# Reshaping a minibinder against a Faecalibacillus Rpn family protein

The surface our binder covers has helices rich in aromatic residues, bordered by the target's N-terminal tail and by loops carrying polar and acidic groups. It belongs to an Rpn family recombination-promoting nuclease/putative transposase from Faecalibacillus, and our sequence may be just one domain of it.

Here is the target: MILTNNLTSDSACRTFFSNDIYFASFSNAILFDGKQVIHPERLVRYENDMSLIIDDTKSAEDKKRRRDIVVKTDVDGVCCLFSIEHQSTIDKNMVIRCGNYEMLEYLKQLKNKKLKRLVPQVIIVFYTGDKKWNTPLELNDYFDIPEELKEYVNDWKIKVVDVKEIDTSKIKDEQTRSHPRDV

And here is the starting binder, 72 residues forming two helices joined by a loop: SEQAERRRKFDEALAKAQKAIDRFLAAEKEGMEAKPKTTKEALETIKKVLLLLQDRNIKIDELEKAEKELLQ

Predicted structure:
Amino acid sequence: MILTNNLTSDSACRTFFSNDIYFASFSNAILFDGKQVIHPERLVRYENDMSLIIDDTKSAEDKKRRRDIVVKTDVDGVCCLFSIEHQSTIDKNMVIRCGNYEMLEYLKQLKNKKLKRLVPQVIIVFYTGDKKWNTPLELNDYFDIPEELKEYVNDWKIKVVDVKEIDTSKIKDEQTRSHPRDV
Amino acid sequence: SEQAERRRKFDEALAKAQKAIDRFLAAEKEGMEAKPKTTKEALETIKKVLLLLQDRNIKIDELEKAEKELLQ
């Protein structure tokens, strides 16, 4: 306990993805096979204070806990939200946690009476633990579903990226345009 | 003796953890200062830095175990 208490801070991943070049590059690599869909110069930091979204009985500390990085940008002229959720350990309920975060965001958006269309959100779970991720990636894997009910039970899928399994050799090698002036 | 061996293992784990911390911090600083020109370059930098973070966390866990054994 003596020396390990002085080694406890681990905000480095959050600092790293606060850099727009790295956020955009990671998202393009993971979601779009390296194609330049997300542009770092167009990213806008999005407020992710969960205390504004949650209508439940969880403690104030949980409600005020800051999420990892969330940004807003356009894709094909449509405003979208992107977030990276860092995990150093496996959370076996990660599908439910991400689904809850996404639905709470849409409930927050519905409070804006001038909003004509919801703004969709994509969540990437970024996993840096040493064990292979071994819990469900979709909601239907948590259930035994009777056959006659399968077409009615809704699913929910998450994207988990294990840092050890990233294969950079297959990425389409398009230039990031943030440094040279582009259109 | 056994206590001297536990102290030696603790000192070794501490040195390994410090080296892993230093390597991660240096790589993180270099990555934040880099201006990668392609998505592939950027992702390779991300992967390198975050694997060094994983190694740091492993070495810290090993240090905590060695500390517990020393204090038994």

All the structures and binding effects we discuss are a model's plausible estimates, with nothing measured. Changes are always in the binder, and we compare each design with the reference, the best so far.

## Phenylalanine 24 to tyrosine, glutamate 67 to asparagine

With these changes, the binder is predicted to grip the target about the same. Phe24, in the first helix, touches target Ala12, and Glu67, in the second, touches target Met1. Neither replacement keeps a lasting contact, and the binder sits differently, which may compensate. We keep the starting design.

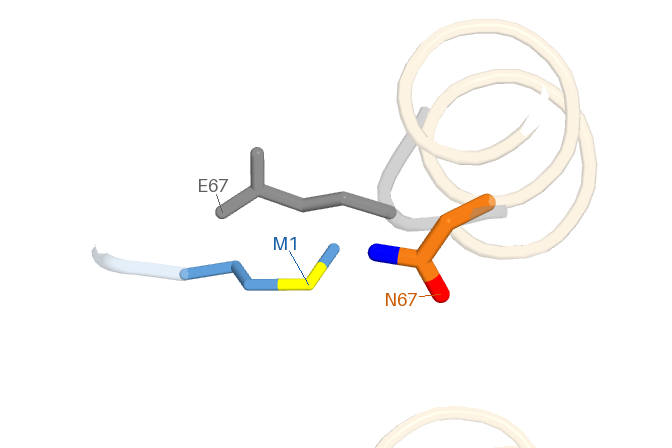
Glutamate 67 to asparagine near target Met1, old binder overlaid on the new pose; in close-ups, old side chains are gray, new ones orange and target residues blue. Throughout, dashed lines are the polar contacts of just the one model drawn; a bond that most other predictions lack is treated as absent in the text.

## Glycine 31 to isoleucine, alanine 34 to leucine, isoleucine 58 to histidine

A note on this trio: predicted binding stays put. Position 31 trades its backbone hydrogen bond to target Tyr22 for contact with target Ala12. Leu34, in the loop, loses a marginal contact with that tyrosine, and His58 lets go of target Asp130. The binder shifts, perhaps balancing these losses, and the reference stands.

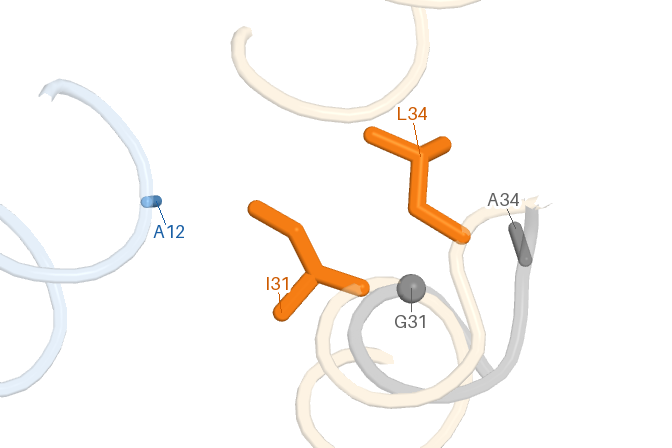
Glycine 31 to isoleucine and alanine 34 to leucine with target Ala12, old binder overlaid on the new pose.

## Proline 36 to lysine, glutamate 44 to histidine, glutamate 67 to isoleucine

If we introduce these three, we see looser predicted binding. In the reference, the loop's Pro36 rests against target Ile21 and Tyr22, Glu44 against target Thr168, and Glu67 against target Met1. The new design cannot be placed reliably, so contacts cannot tell us which change matters.

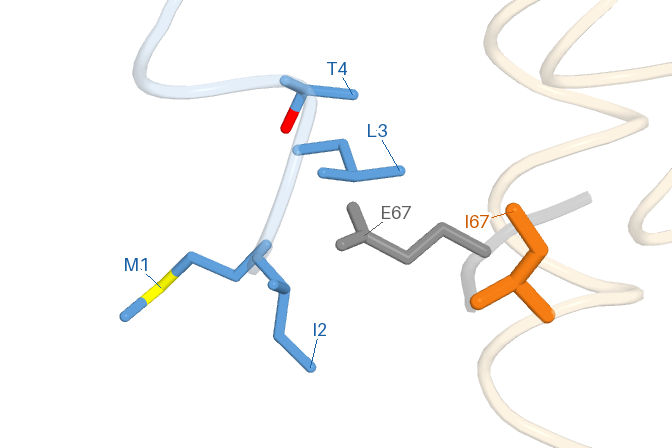
Glutamate 67 to isoleucine near target Met1, Ile2, Leu3 and Thr4, overlaid on the reference pose.

## Proline 36 to leucine, lysine 47 to tyrosine

The binder bearing this pair is predicted to engage the target less tightly than the reference does. Leu36 loses the proline's contacts. Tyr47 meets target Lys164 but gives up the lysine's hydrogen bond to the backbone of target Ile166, and the binder moves. Proline stiffens a loop and lysine reaches far to donate a hydrogen bond, so either loss could matter.

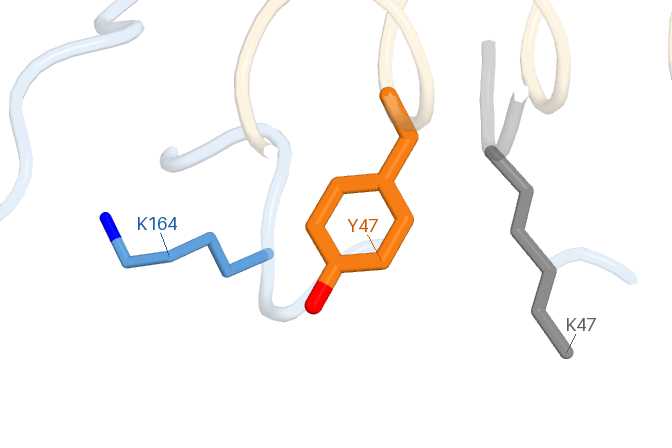
Lysine 47 to tyrosine beside target Lys164, old binder overlaid on the new pose.

## Leucine 53 to serine, isoleucine 60 to tyrosine

The predicted change in binding for these second-helix changes is an increase. Leu53 only grazes target Asp10, and Ser53 only grazes target Ala12. But where Ile60 has no lasting partner, Tyr60 reaches Leu3 and Leu7 of the target's tail. Binder Leu50 also gains target Thr128. A large ring covering leucines is a plausible explanation, though neither change is tested alone. Both enter the reference.

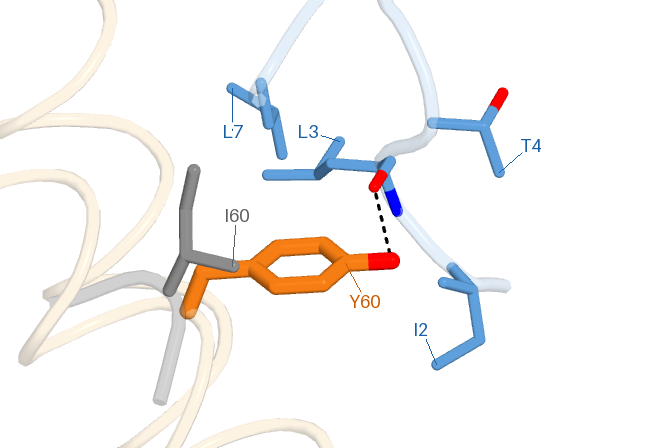
Isoleucine 60 to tyrosine with target Ile2, Leu3, Thr4 and Leu7.

## Glycine 31 to alanine

With alanine here, the binder is predicted to grip worse. The backbone hydrogen bond to target Tyr22 disappears, the binder slides, and its Pro36 leaves that tyrosine too. Crowding is a tempting explanation, but the bulkier isoleucine was tolerated alongside other changes, so size alone cannot account for it. We keep glycine.

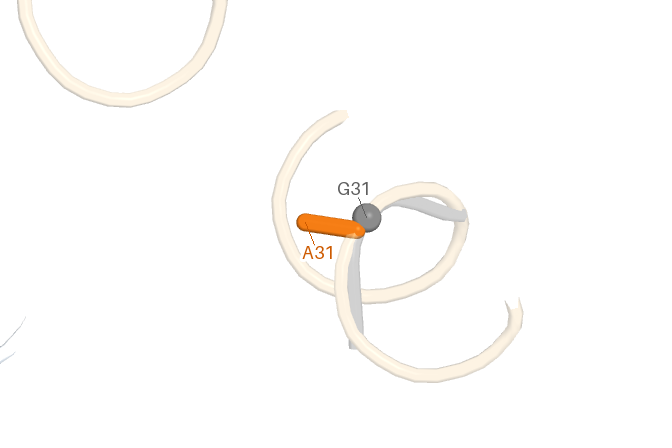
Glycine 31 to alanine, old binder overlaid on the new pose, with no target residue close enough to draw.

## Threonine 39 to glutamine

A note on glutamine 39: expected binding holds level. At the start of the second helix, Thr39 touches target Ser25, Ala29 and Ile171 and hydrogen-bonds to target Gln36. The longer glutamine keeps Ser25 and bonds instead to target Asn28 and the backbone of target Gly34. This looks like an even trade, and threonine stays in the reference.

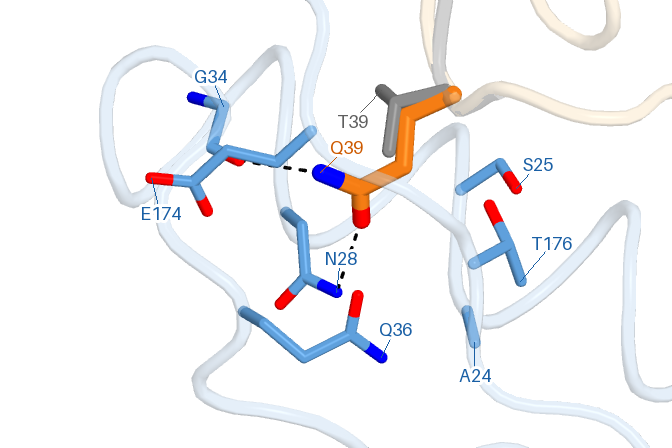
Threonine 39 to glutamine among target Ser25, Asn28, Gly34 and Gln36.

## Glutamate 28 to leucine

If we introduce leucine 28, we see tighter predicted binding. Both side chains lie against target Phe16, but leucine presumably suits an aromatic ring better than a charged group does. Along the same helix, binder Phe24 and Leu25 now reach target Leu7, while binder Arg56 and Tyr60 lose their packing against it. We carry Leu28 forward.

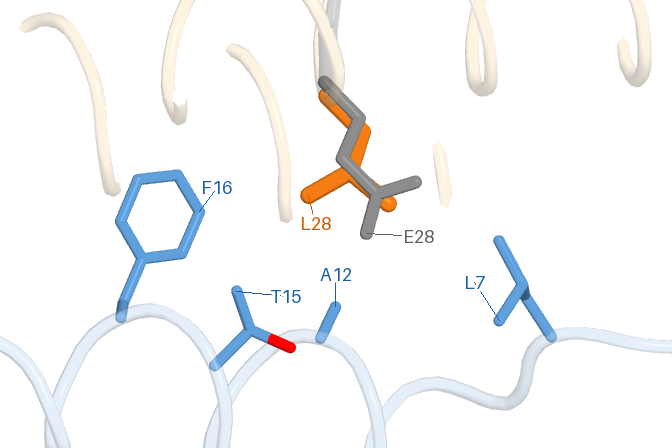
Glutamate 28 to leucine with target Leu7, Ala12, Thr15 and Phe16.

## Proline 36 to serine, lysine 40 to asparagine

The binder bearing these changes is predicted to engage far less tightly than the reference. There, Pro36 leans on target Tyr22, and Lys40 lies along target Thr168 and Ile171. No dependable arrangement emerges for the new design, so a floppier loop and a shorter reach remain guesses.

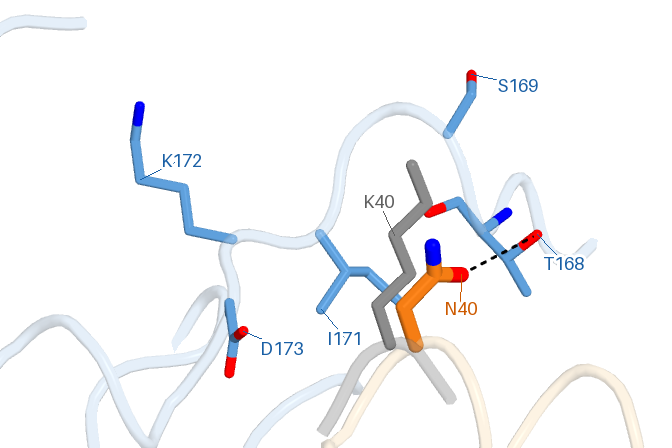
Lysine 40 to asparagine with target Thr168, Ile171 and Asp173.

## Lysine 40 to tyrosine, threonine 45 to isoleucine

The predicted change in binding here is a large decrease. Yet Tyr40 still touches target Thr168 and Ile171, and Ile45 still touches target Phe16 and Tyr22. Binder Thr38 loses its hydrogen bond to target Asp173, while binder Glu44 gains one to target Thr168. Removing a positive charge near that aspartate may hurt, but the contacts explain little of the drop.

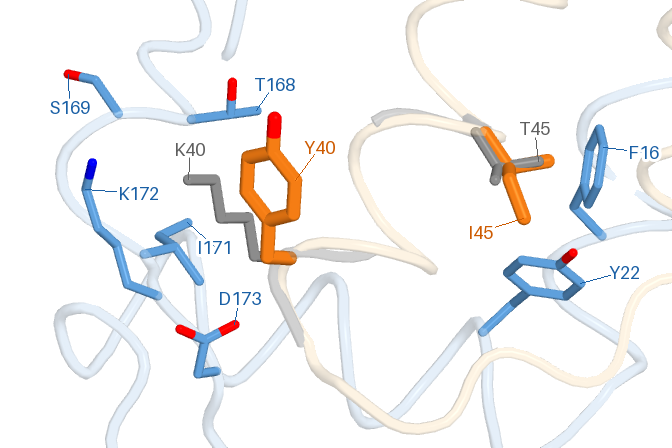
Lysine 40 to tyrosine and threonine 45 to isoleucine with target Phe16, Tyr22, Thr168, Ile171 and Asp173.

## Lysine 37 to glutamine

With glutamine 37, the binder is expected to grip about as well. Both residues hydrogen-bond to target Thr176 backbone to backbone, which probably leaves the side chain some freedom. The reference keeps lysine.

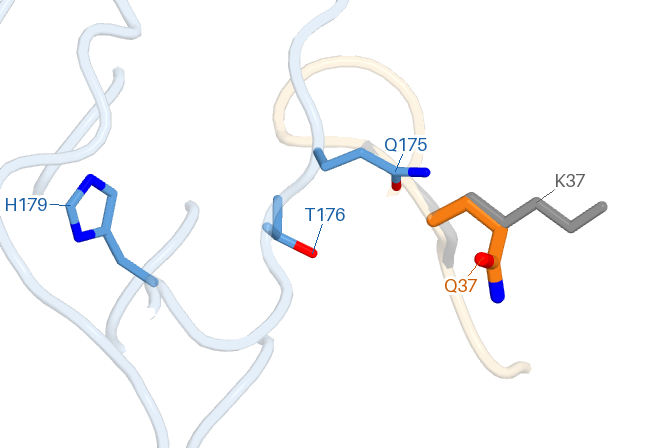
Lysine 37 to glutamine near target Gln175, Thr176 and His179.

## Leucine 28 to asparagine, leucine 43 to alanine, threonine 45 to isoleucine

A note on these three: predicted binding goes down sharply. Asn28 leaves target Phe16 for target Leu7. Leu43 nestles among target Ser25, Phe26, Ala29 and Ile171, whereas Ala43 hardly reaches the surface. Ile45 keeps target Tyr22 but loses Phe16. Lost hydrophobic packing is a likely cause, though isoleucine 45 also appears in an earlier steep drop.

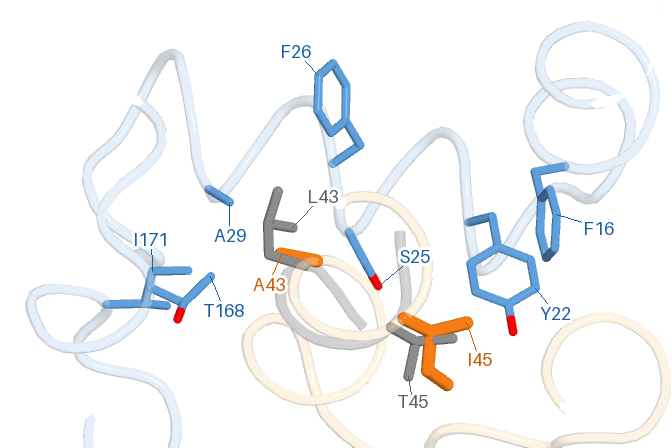
Leucine 43 to alanine and threonine 45 to isoleucine with target Phe16, Tyr22, Phe26, Ala29 and Ile171.

## Alanine 42 to glutamate, isoleucine 46 to glutamate, glutamate 67 to lysine

If we introduce this set, we see much looser predicted binding. In the reference, Ala42 touches target Tyr22, and Ile46 sits amid target Phe16, Phe17, Tyr22, Phe26 and Phe126. Glu67 merely brushes target Met1. The new design finds no convincing placement, plausibly because burying a charge among aromatic rings is costly.

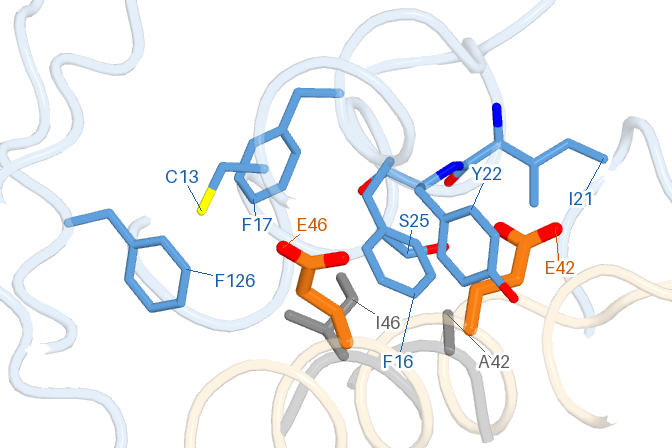
Isoleucine 46 to glutamate and alanine 42 to glutamate near target Phe16, Phe17, Tyr22 and Phe126, overlaid on the reference pose.

## Lysine 37 to asparagine, lysine 47 to aspartate

The binder bearing this pair is modelled to engage much less tightly than the reference. Asn37 loses the backbone bond to target Thr176. Asp47 loses target Val163 and the bond to the backbone of target Ile166, which a carboxylate cannot donate. The binder also shifts. Since glutamine is tolerated at 37, we suspect position 47 more, without proof.

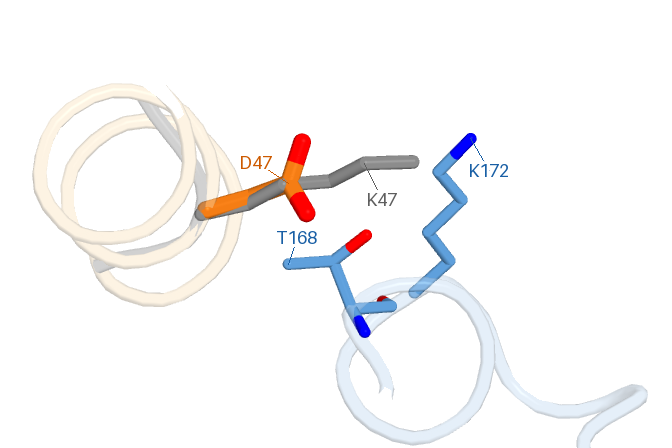
Lysine 47 to aspartate near target Thr168 and Lys172, old binder overlaid on the new pose.

## Lysine 35 to threonine, glutamate 67 to tyrosine

The predicted change in binding is essentially none. In the loop, Lys35 has no regular partner, and Thr35 only skims target Ile21. Tyr67 drops the faint contact with target Met1. Both positions seem peripheral, and the reference stands.

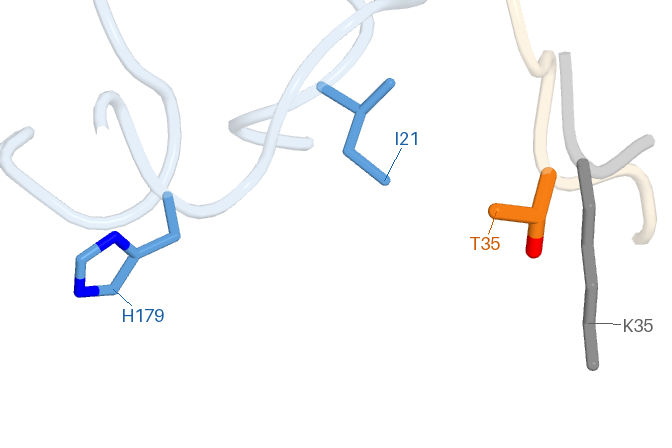
Lysine 35 to threonine near target Ile21 and His179.

## Leucine 28 to phenylalanine, threonine 39 to glutamine, lysine 40 to arginine

With these changes, the binder is predicted to grip better. Phe28 extends from target Phe16 to target Leu7, Ala12 and Thr15. Gln39 again bonds to target Asn28 and Gly34. Where lysine only lay against target Thr168 and Ile171, Arg40 hydrogen-bonds to their backbones and forms a salt bridge with target Asp173. Glutamine 39 alone was neutral earlier, so the larger ring and the arginine are likelier contributors, though neither is isolated. We keep all three.

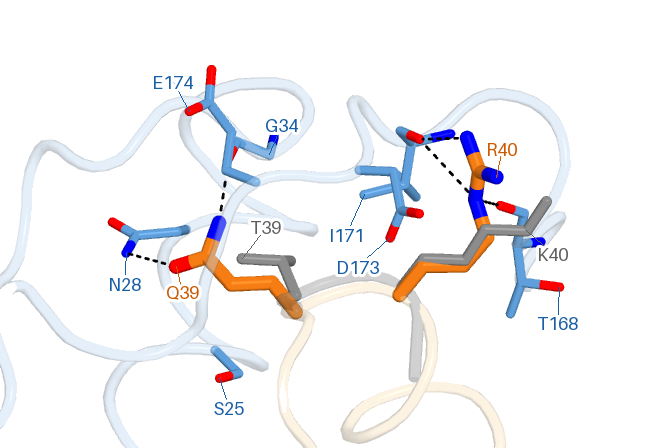
Threonine 39 to glutamine and lysine 40 to arginine with target Asn28, Gly34, Thr168, Ile171 and Asp173.

## What this target wants

That last design is our best, with a confidently modelled interface and far better predicted binding than the start. It carries Phe28, Gln39, Arg40, Ser53 and Tyr60.

Here is its sequence: SEQAERRRKFDEALAKAQKAIDRFLAAFKEGMEAKPKTQREALETIKKVLLLSQDRNIKYDELEKAEKELLQ

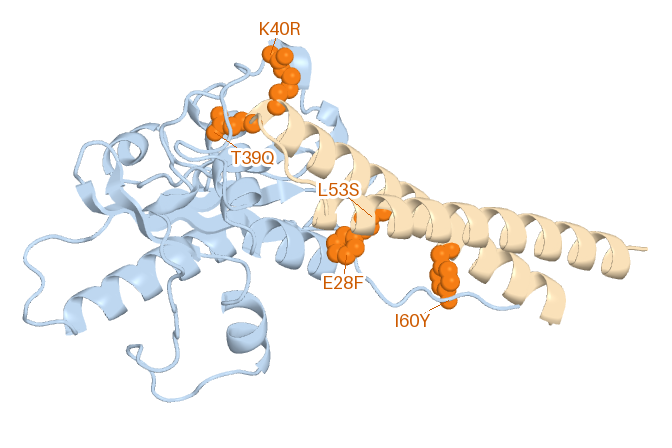
The final complex, target pale blue and binder pale orange, with side chains that differ from the start as orange spheres.

The predictions favor a hydrophobic center: binder Leu43, Ile46 and Leu50 against the target's aromatic residues, and leucine or phenylalanine at 28 over target Phe16. Around it, they favor long, positive hydrogen-bond donors, Arg40 toward target Asp173 and Lys47 toward the backbone of target Ile166. They also favor keeping Gly31 and Pro36 by target Tyr22, and the pairing of Ser53 with Tyr60, which end up at target Ser9 and Asn5. Binder positions 35 and 67 look forgiving, and 37 and 39 accept glutamine.

They disfavor alanine at 31. With less certainty, because these changes come in groups, they also argue against acids at 42, 46 or 47, a small residue at 43, asparagine at 28, isoleucine at 45, losing the positive charge at 40 or 47, and replacing the loop's proline.